# Shaping a minibinder for an AlpA family regulator

How can a small helical protein cover a surface that mixes oily side chains, exposed loop backbone and acidic groups? Burying the oily parts is favorable, but polar groups that lose their water need new partners. This is the problem posed by the target, an AlpA family phage regulatory protein from Acinetobacter.

Target sequence: MDQVIDRNENVLTESIEEPEAHSTVHIKPFLLSYNTVCKLLDIERNALRNLMKRDNQFPTPLKMGTSRQAAVYFDREEIEAWYQGFKERCRGQNEKI

Starting minibinder, 89 residues: SNPEFRRELRELIRESKEPLRDVKRELRRSKRETSNPELRREYDAFMDRADYYADKLDAALDDDPEKAIEELYRDFIEFFREVARALNQ

Co-folded model of the target and the binder:
């Protein structure tokens, strides 16, 4: 069920200028929780754990203590940088000879 | 100004304060488990800094929130790195 996919209509809003140089609201949290990273990547918690084990380029989390229940957060910029790199690697693999 | 922008900013502030609450909880736990007065003072200082950042995030709504949040980013992340190092030593 892809209810947002057919927004491919040509709604040309090019005449709607941003009121200011910063008209868009793209401010995002500085730290992402484990669950938020799962949502951003559209994967389950086990899949994220396996990704972290498999991909040594995946960002190292910030763990707030030594207990198993200690909160785990990720630097948003690191996750975004990793994701851009991941997309490029996936395109390269799909385009191999 | 517009209602969507204010809502998203409030959500950002709320989400950014969750890690601060988590950090304080872990700092209080660690403080209870040590009698070392130097560590206890360090944990108290980290908790005060967490309150400082919570106050700065709340204040961003009354000023230039995009600029204030951008300026906080590096300090906020570095604070969390400092606390993680202290709690994992």
């Amino acid at each position: 069920m892809d209810q947002v996919i057919d927004r491919n209509e040509n709604v040309l809003t090019e005449s709607i200028e941003e009121p200011e140089a910063h008209s868009t609201v793209h401010i995002k949290p500085f730290l992402l929780s484990y669950n938020t990273v799962c949502k951003l990547l559209d994967i389950e918690r086990n899949a994220l754990r396996n990704l972290m084990k498999r991909d040594n380029q995946f960002p190292t989390p910030l763990k707030m203590g030594t207990s198993r229940q200690a909160a785990v957060y990720f630097d948003r910029e690191e996750i975004e940088a990793w994701y851009q790199g991941f997309k490029e690697r996936c395109r390269g693999q799909n385009e191999k000879i | 100004s517009n209602p969507e922008f204010r809502r998203e900013l409030r959500e950002l502030i709320r989400e950014s304060k969750e890690p601060l609450r988590d950090v304080k909880r872990e700092l209080r736990r660690s403080k209870r488990e040590t009698s070392n007065p130097e560590l206890r003072r360090e944990y108290d200082a980290f908790m005060d800094r967490a309150d400082y950042y919570a106050d700065k995030l709340d204040a961003a709504l009354d000023d230039d929130p995009e600029k204030a949040i951008e300026e906080l980013y590096r300090d906020f992340i570095e604070f969390f790195r400092e606390v993680a190092r202290a709690l994992n030593q």

All structures and effects described here come from computation, not from experiment.

The binder engages the target mainly through helices 1 and 3. Each round makes several replacements in the parent sequence, meaning the best design so far, and is judged against it, so single causes can only be inferred. Residues belong to the binder unless labelled as the target's.

## Round 1

True or false: Phe5Val + Glu8Ile + Ile77Phe would cost the binder some predicted binding?

Result: True, much predicted binding is lost. In helix 1, both new residues lose contact with target Val25. In helix 3, Phe77 trades target Phe30 for Leu62, while nearby Tyr73 loses its hydrogen bond to target Asp75. The bulky ring may crowd this region.

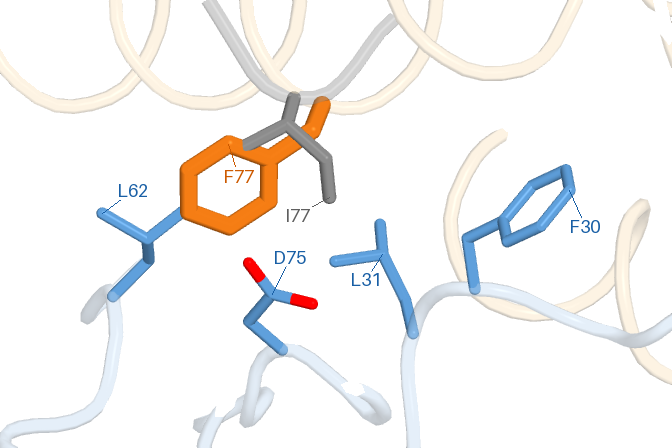
Ile77Phe beside target Phe30, Leu31, Leu62 and Asp75, with the old side chain gray, the new one orange and target residues blue. Each close-up shows one of several predicted models, with close polar atoms joined by dashes; the text goes by what most predictions agree on, which may be fewer bonds.

## Round 2

Is Glu15Arg + Glu18Asn + Tyr73Phe modelled as a weaker or stronger partner?

Result: Weaker, it appears. Phe73 still meets target Phe30, but without a hydroxyl it loses the hydrogen bonds to target Asp75 and the Glu77 backbone, a likely cost. Arg15 gives up target Pro29, and position 18 stays peripheral.

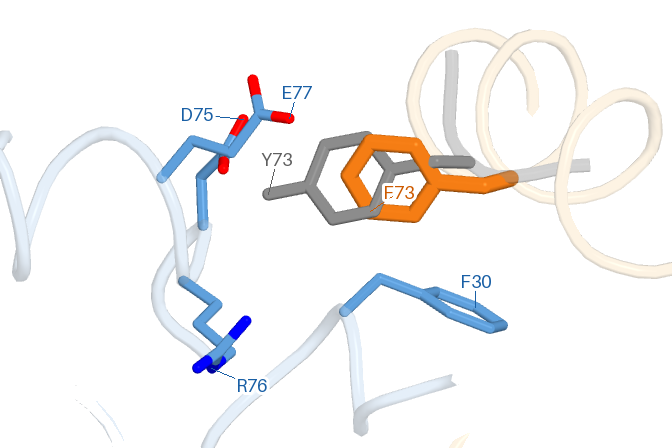
Tyr73Phe with target Phe30, Asp75, Arg76 and Glu77.

## Round 3

Quick sanity check on Ile69Asn + Phe76Val + Arg81Tyr: predicted gain, loss, or wash?

Result: A large predicted loss. The binder shifts, and the smaller or more polar Asn69 and Val76 abandon contacts with target Ile27, Phe30 and Leu31. Tyr81 hydrogen-bonds to target Asp75 but, being neutral, cannot replace arginine's salt bridges to target Asp75 and Glu78.

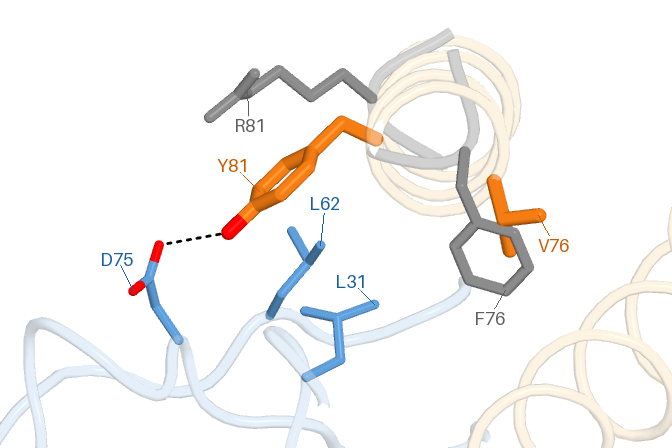
Arg81Tyr and Phe76Val near target Leu31, Leu62 and Asp75, with the old binder overlaid on the new pose.

## Round 4

Does Glu18Arg + Arg29Glu + Leu72Ala + Tyr73Phe reduce predicted affinity?

Result: Yes, it seems to decrease. Position 73 again loses its hydrogen bonds, and the short Ala72 only grazes target Phe30, where leucine made firm contact. Positions 18 and 29 scarcely reach the target before or after, so helix 3 is the likelier cause.

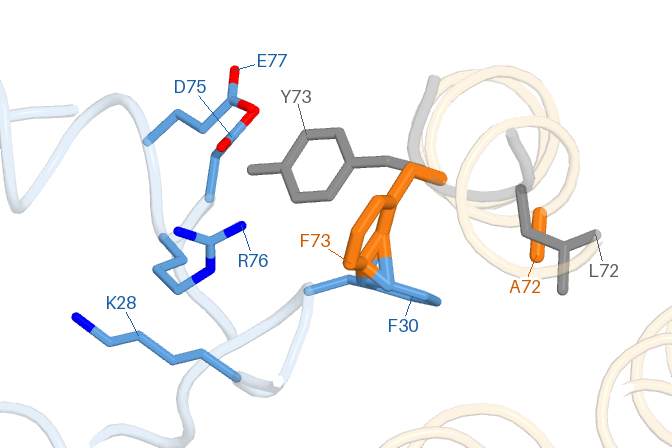
Tyr73Phe and Leu72Ala with target Phe30, Asp75 and Glu77.

## Round 5

How does predicted affinity change with Pro19Thr + Ala84Trp?

Result: It falls. Trp84 spreads across target Leu62, Lys63 and Met64 and adds a backbone hydrogen bond. However, Thr19 loses target Leu31 while hydrogen-bonding to target Tyr73, and Ile69 and Leu72 leave target Phe30. The new contacts may not repay that lost hydrophobic cover.

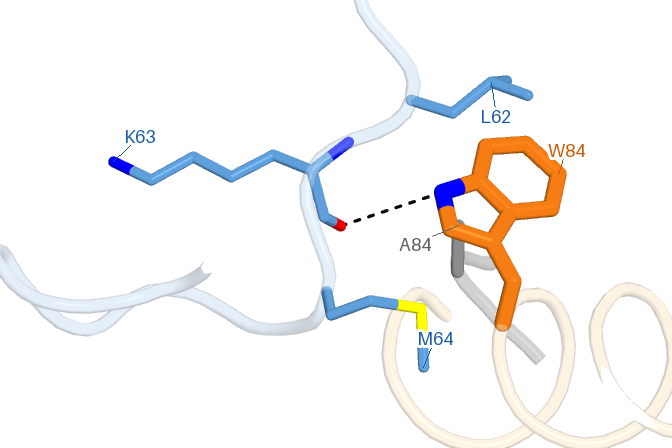
Ala84Trp against target Leu62, Lys63 and Met64.

## Round 6

True or false: Pro19Gly + Asp51Glu + Phe76Tyr would cost some predicted binding?

Result: True, predicted binding is lost. Glycine has no side chain to fill proline's place against target Leu31 and Tyr73, and its flexibility may loosen helix 1. Tyr76 keeps target Leu31 but loses Phe30. Position 51, in helix 2, stays off the interface.

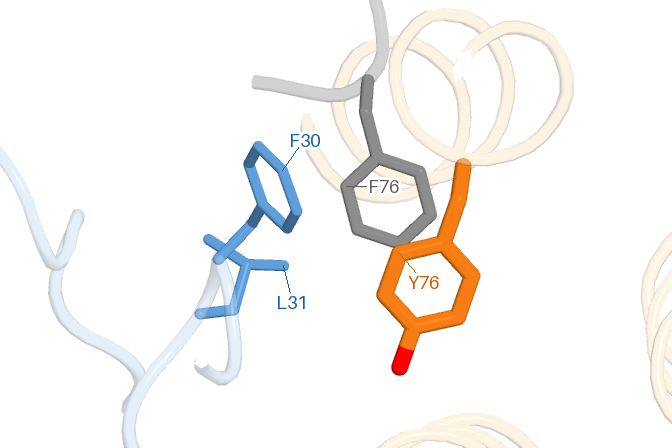
Phe76Tyr beside target Phe30 and Leu31.

## Round 7

Is Leu12Val + Ser16Asn + Phe76Tyr modelled as a weaker or stronger partner?

Result: Stronger, it appears, and this becomes the parent sequence. Serine hardly reached the target loop, whereas Asn16 meets target Pro29 and Phe30 and hydrogen-bonds to the Phe30 backbone, plausibly driving the gain. Val12 keeps target Ile27 and Lys28 but releases Pro29. Tyr76 now touches both target Phe30 and Leu31, so its fit seems to depend on the accompanying replacements.

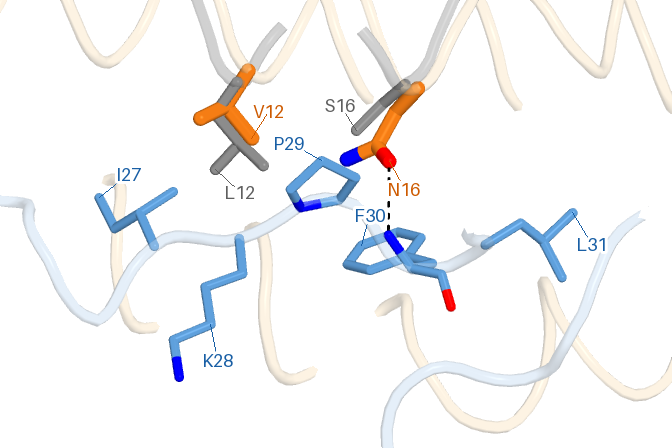
Leu12Val and Ser16Asn along target Ile27, Lys28, Pro29, Phe30 and Leu31.

## Round 8

Quick sanity check on Val23Leu + Glu70Val: predicted gain, loss, or wash?

Result: A predicted wash, so the parent sequence stays. Leu23 meets target Met64 as valine did, one oily group serving for another. Neither residue at position 70 makes lasting contact with the target.

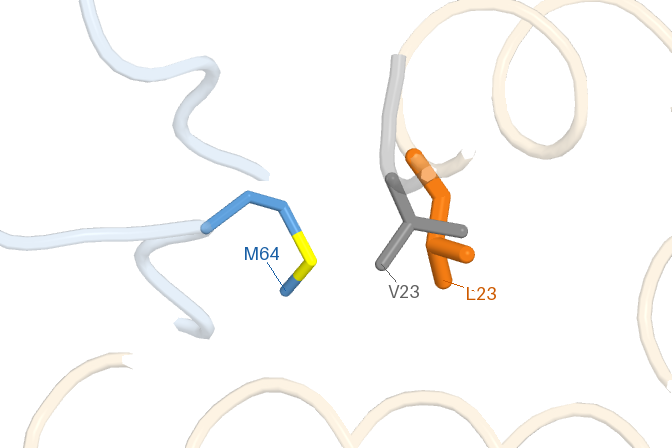
Val23Leu next to target Met64.

## Round 9

Does Glu26Met + Tyr76Asn + Leu87Ser reduce predicted affinity?

Result: Yes, it seems to decrease sharply. Asn76 loses target Leu31. Ser87 trades leucine's contact with target Met64 for a hydrogen bond to the target Gly65 backbone, and Asn88 loses its bond to the target Lys63 backbone. Met26 keeps target Met64 but drops Ala70. Small polar residues probably cover these oily surfaces poorly.

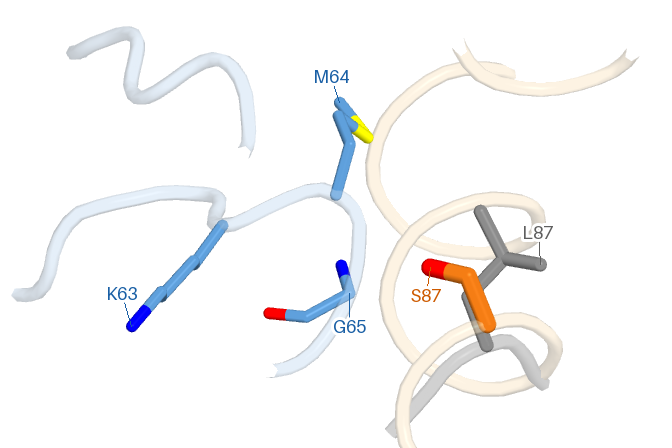
Leu87Ser near target Lys63, Met64 and Gly65.

## Round 10

How does predicted affinity change with Leu9Lys + Val12Ala + Ile77Leu + Asn88Gly?

Result: It falls. Lys9 only brushes target Ile27, Ala12 loses target Lys28, and Gly88 forfeits the bond to the target Lys63 backbone. Leu77 keeps target Leu31 but loses Phe30 and Asp75. Since leucine and isoleucine are isomers, shape may matter here as well as size.

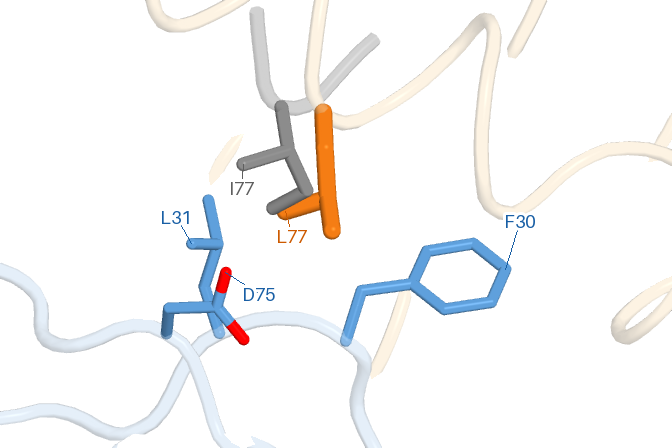
Ile77Leu with target Phe30, Leu31 and Asp75.

## Round 11

True or false: Asp22Trp + Tyr73Lys + Ile77Tyr would cost some predicted binding?

Result: True, much predicted binding is lost. Lys73 forms a salt bridge with target Glu77 but gives up tyrosine's hydrogen bonds. Trp22 touches target Tyr73 without aspartate's hydrogen bond. Tyr77, like phenylalanine earlier, trades target Phe30 for Leu62, and Arg81 loses its salt bridge to target Asp75, again suggesting crowding.

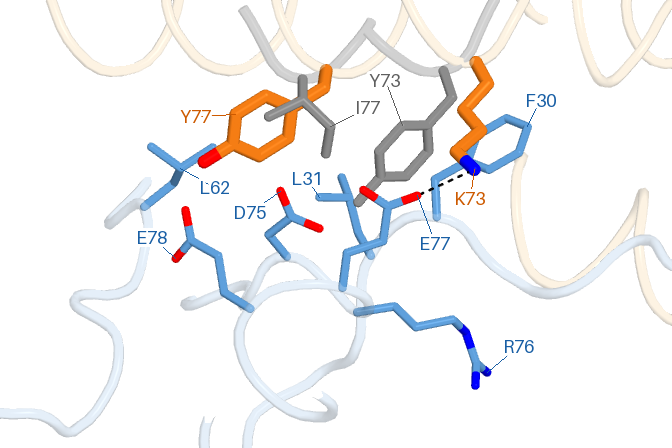
Ile77Tyr and Tyr73Lys among target Phe30, Leu31, Leu62, Asp75 and Glu77.

## Round 12

Is Phe5Gln + Pro19Glu + Arg81Leu modelled as a weaker or stronger partner?

Result: Much weaker, it appears. Leu81 still touches target Leu62 but has no charge to pair with target Asp75 and Glu78, a likely penalty. Gln5 loses target Ile27. Glu19 preserves contact with target Leu31 and Tyr73, although nearby Val23 and Glu26 leave target Met64.

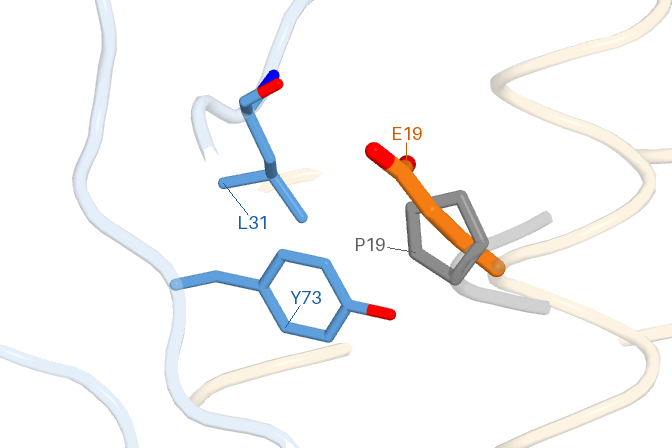
Pro19Glu beside target Leu31 and Tyr73.

## Round 13

Quick sanity check on Glu8Arg + Ile77Val: predicted gain, loss, or wash?

Result: A predicted gain, and both replacements enter the parent sequence. Glutamate only skimmed the target loop, while the longer Arg8 hydrogen-bonds to the target Ile27 backbone. Val77 releases target Phe30 but keeps Leu31 and Asp75. Like isoleucine, it is compact and branches near the backbone, which may suit this spot. Either replacement could account for the gain.

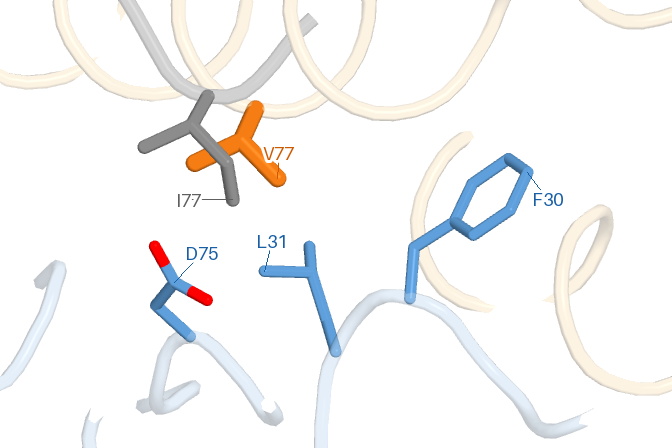
Ile77Val with target Phe30, Leu31 and Asp75.

## Round 14

Does Asn16Gln + Glu66Arg + Arg81Ser reduce predicted affinity?

Result: Yes, it seems to decrease. Gln16 adds a hydrogen bond to the target Leu31 backbone, and Arg66 newly reaches target Val25. The short, neutral Ser81, however, loses both salt bridges and most contact with target Leu62, which probably outweighs those additions.

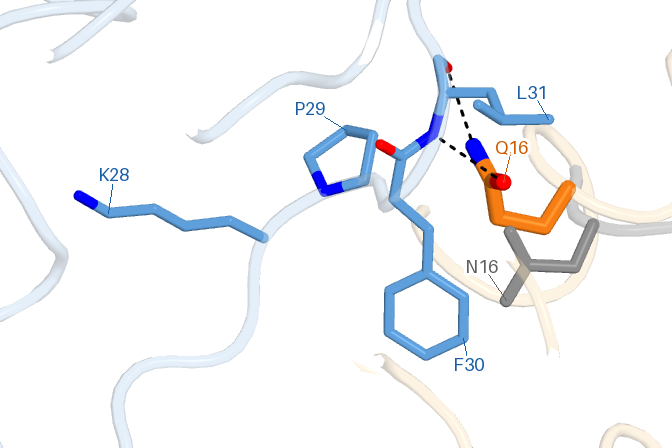
Asn16Gln along target Lys28, Pro29, Phe30 and Leu31.

## Round 15

How does predicted affinity change with Asn16Gln + Tyr73Phe?

Result: It falls steeply. Phe73 once more lacks the bonds to target Asp75 and Glu77. The longer Gln16 bonds to the target Leu31 backbone instead of Phe30, and Arg8 loses its bond to target Ile27. Weakening polar attachments on both helices may explain the size of the drop.

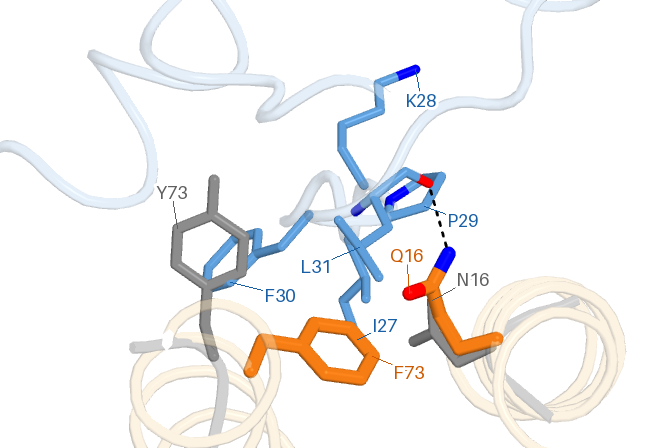
Tyr73Phe and Asn16Gln near target Ile27, Pro29, Phe30 and Leu31, with the old binder overlaid on the new pose.

## Round 16

True or false: Val12Glu + Leu57Phe + Phe80Trp would cost some predicted binding?

Result: True, much predicted binding is lost. Glu12 hydrogen-bonds to target His26 and the Ile27 backbone but leaves Lys28 and Pro29, while Phe5 and Arg8 lose target Ile27. A charge here may disturb the loop's fit. Phe57 keeps target Phe30, and Trp80 adds target Tyr73 to Leu31 and Met64, so their contacts reveal no clear penalty.

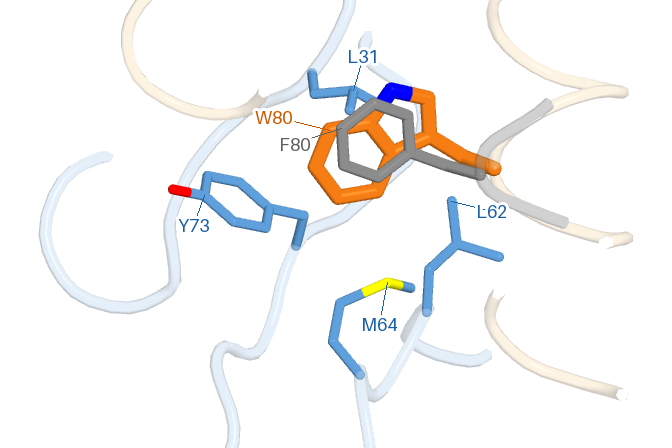
Phe80Trp among target Leu31, Leu62, Met64 and Tyr73.

## Round 17

Is Pro3Arg + Pro19Lys + Glu70Ala + Phe79Leu modelled as a weaker or stronger partner?

Result: Stronger, it appears, and all four replacements enter the parent sequence. Lys19 keeps proline's contacts with target Leu31 and Tyr73, and the other three lie off the interface. Phe80 gains target Tyr73 and Ala84 gains target Leu62, while contacts with target Pro29 and Ala71 fade. These exchanges do not clearly explain the improvement, though removing a mid-helix proline may steady helix 1.

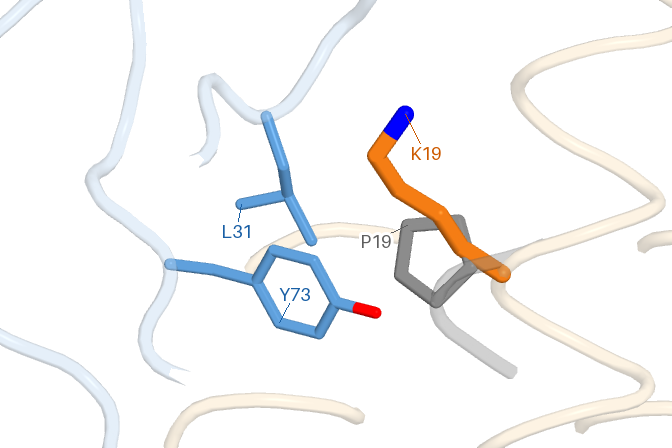
Pro19Lys beside target Leu31 and Tyr73.

## Round 18

Quick sanity check on Lys19Ser + Glu66Lys + Val77Arg + Arg81Gln: predicted gain, loss, or wash?

Result: A large predicted loss. The complex cannot be modelled reliably, so its contacts are unknown. Plausibly, Gln81 lacks the charge for the salt bridges, Arg77 is too bulky for valine's place, and Ser19 is too short to cover target Leu31. Position 66 had no lasting contact to lose.

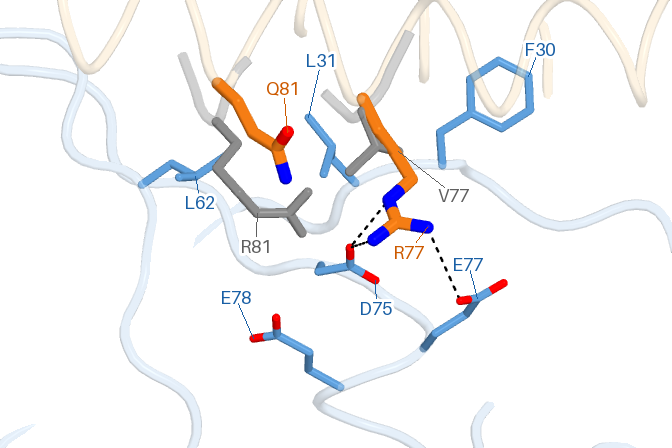
Val77Arg and Arg81Gln near target Leu31, Leu62, Asp75 and Glu78.

## Round 19

Does Glu4Arg + Glu15Gln + Phe80Glu + Leu87Met reduce predicted affinity?

Result: Yes, it seems to decrease greatly, again with no trustworthy binding arrangement. The main suspect is Glu80, which puts a charge where a ring lay against target Leu31, Met64 and Tyr73. Positions 4 and 15 were peripheral, and methionine is a milder replacement for the leucine beside target Met64 and Gly65.

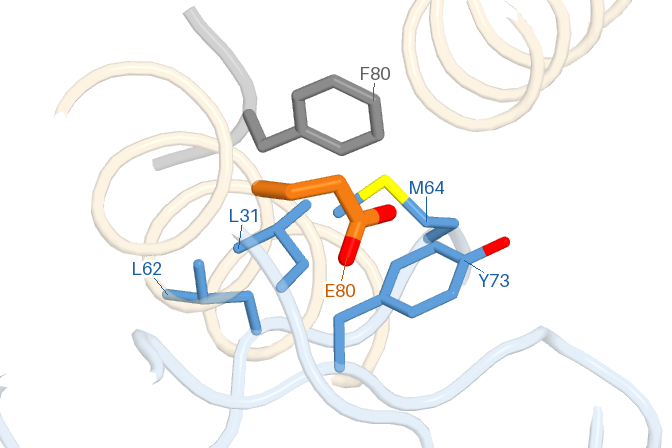
Phe80Glu near target Leu31, Leu62, Met64 and Tyr73, with the variant overlaid on the earlier design's pose.

## The final design and what the target favors

The best design is the one from round 17, which also carries the replacements from rounds 7 and 13. Its interface is modelled with confidence, and it is predicted to bind far better than the start.

Final sequence: SNREFRRRLREVIRENKEKLRDVKRELRRSKRETSNPELRREYDAFMDRADYYADKLDAALDDDPEKAIAELYRDYVELFREVARALNQ

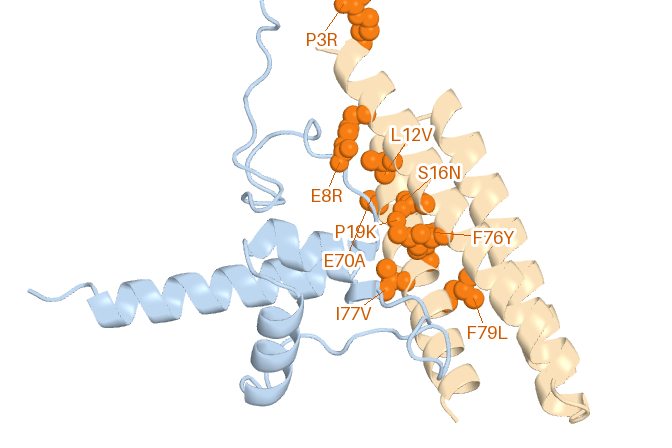
The final complex, with the target pale blue, the binder pale orange and side chains that differ from the start as orange spheres.

The predictions favor a hydrophobic center bordered by well-placed polar groups. On helix 3, that means aromatic rings at 76 and 80 over target Phe30, Leu31 and Met64, supported by Ile69, Leu72 and Leu87, with a compact valine or isoleucine at 77. Tyr73 supplies a ring for target Phe30 and a hydroxyl for target Asp75 and the nearby backbone. Arg81 pairs with target Asp75 and Glu78, and Asn88 bonds to the target Lys63 backbone.

On helix 1, the predictions favor Phe5 and a modest hydrophobic residue at 12 against the target's Ile27 loop, hydrogen bonds from Arg8 and Asn16 to that loop's backbone, and lysine at 19 against target Leu31 and Tyr73.

Although no replacement is tested alone, the predictions argue against removing the hydroxyl at 73 or the positive charge at 81, enlarging 77, shrinking 76, or putting an acid at 12 or 80. Extra contacts at the edges do not appear to compensate when these central interactions are lost.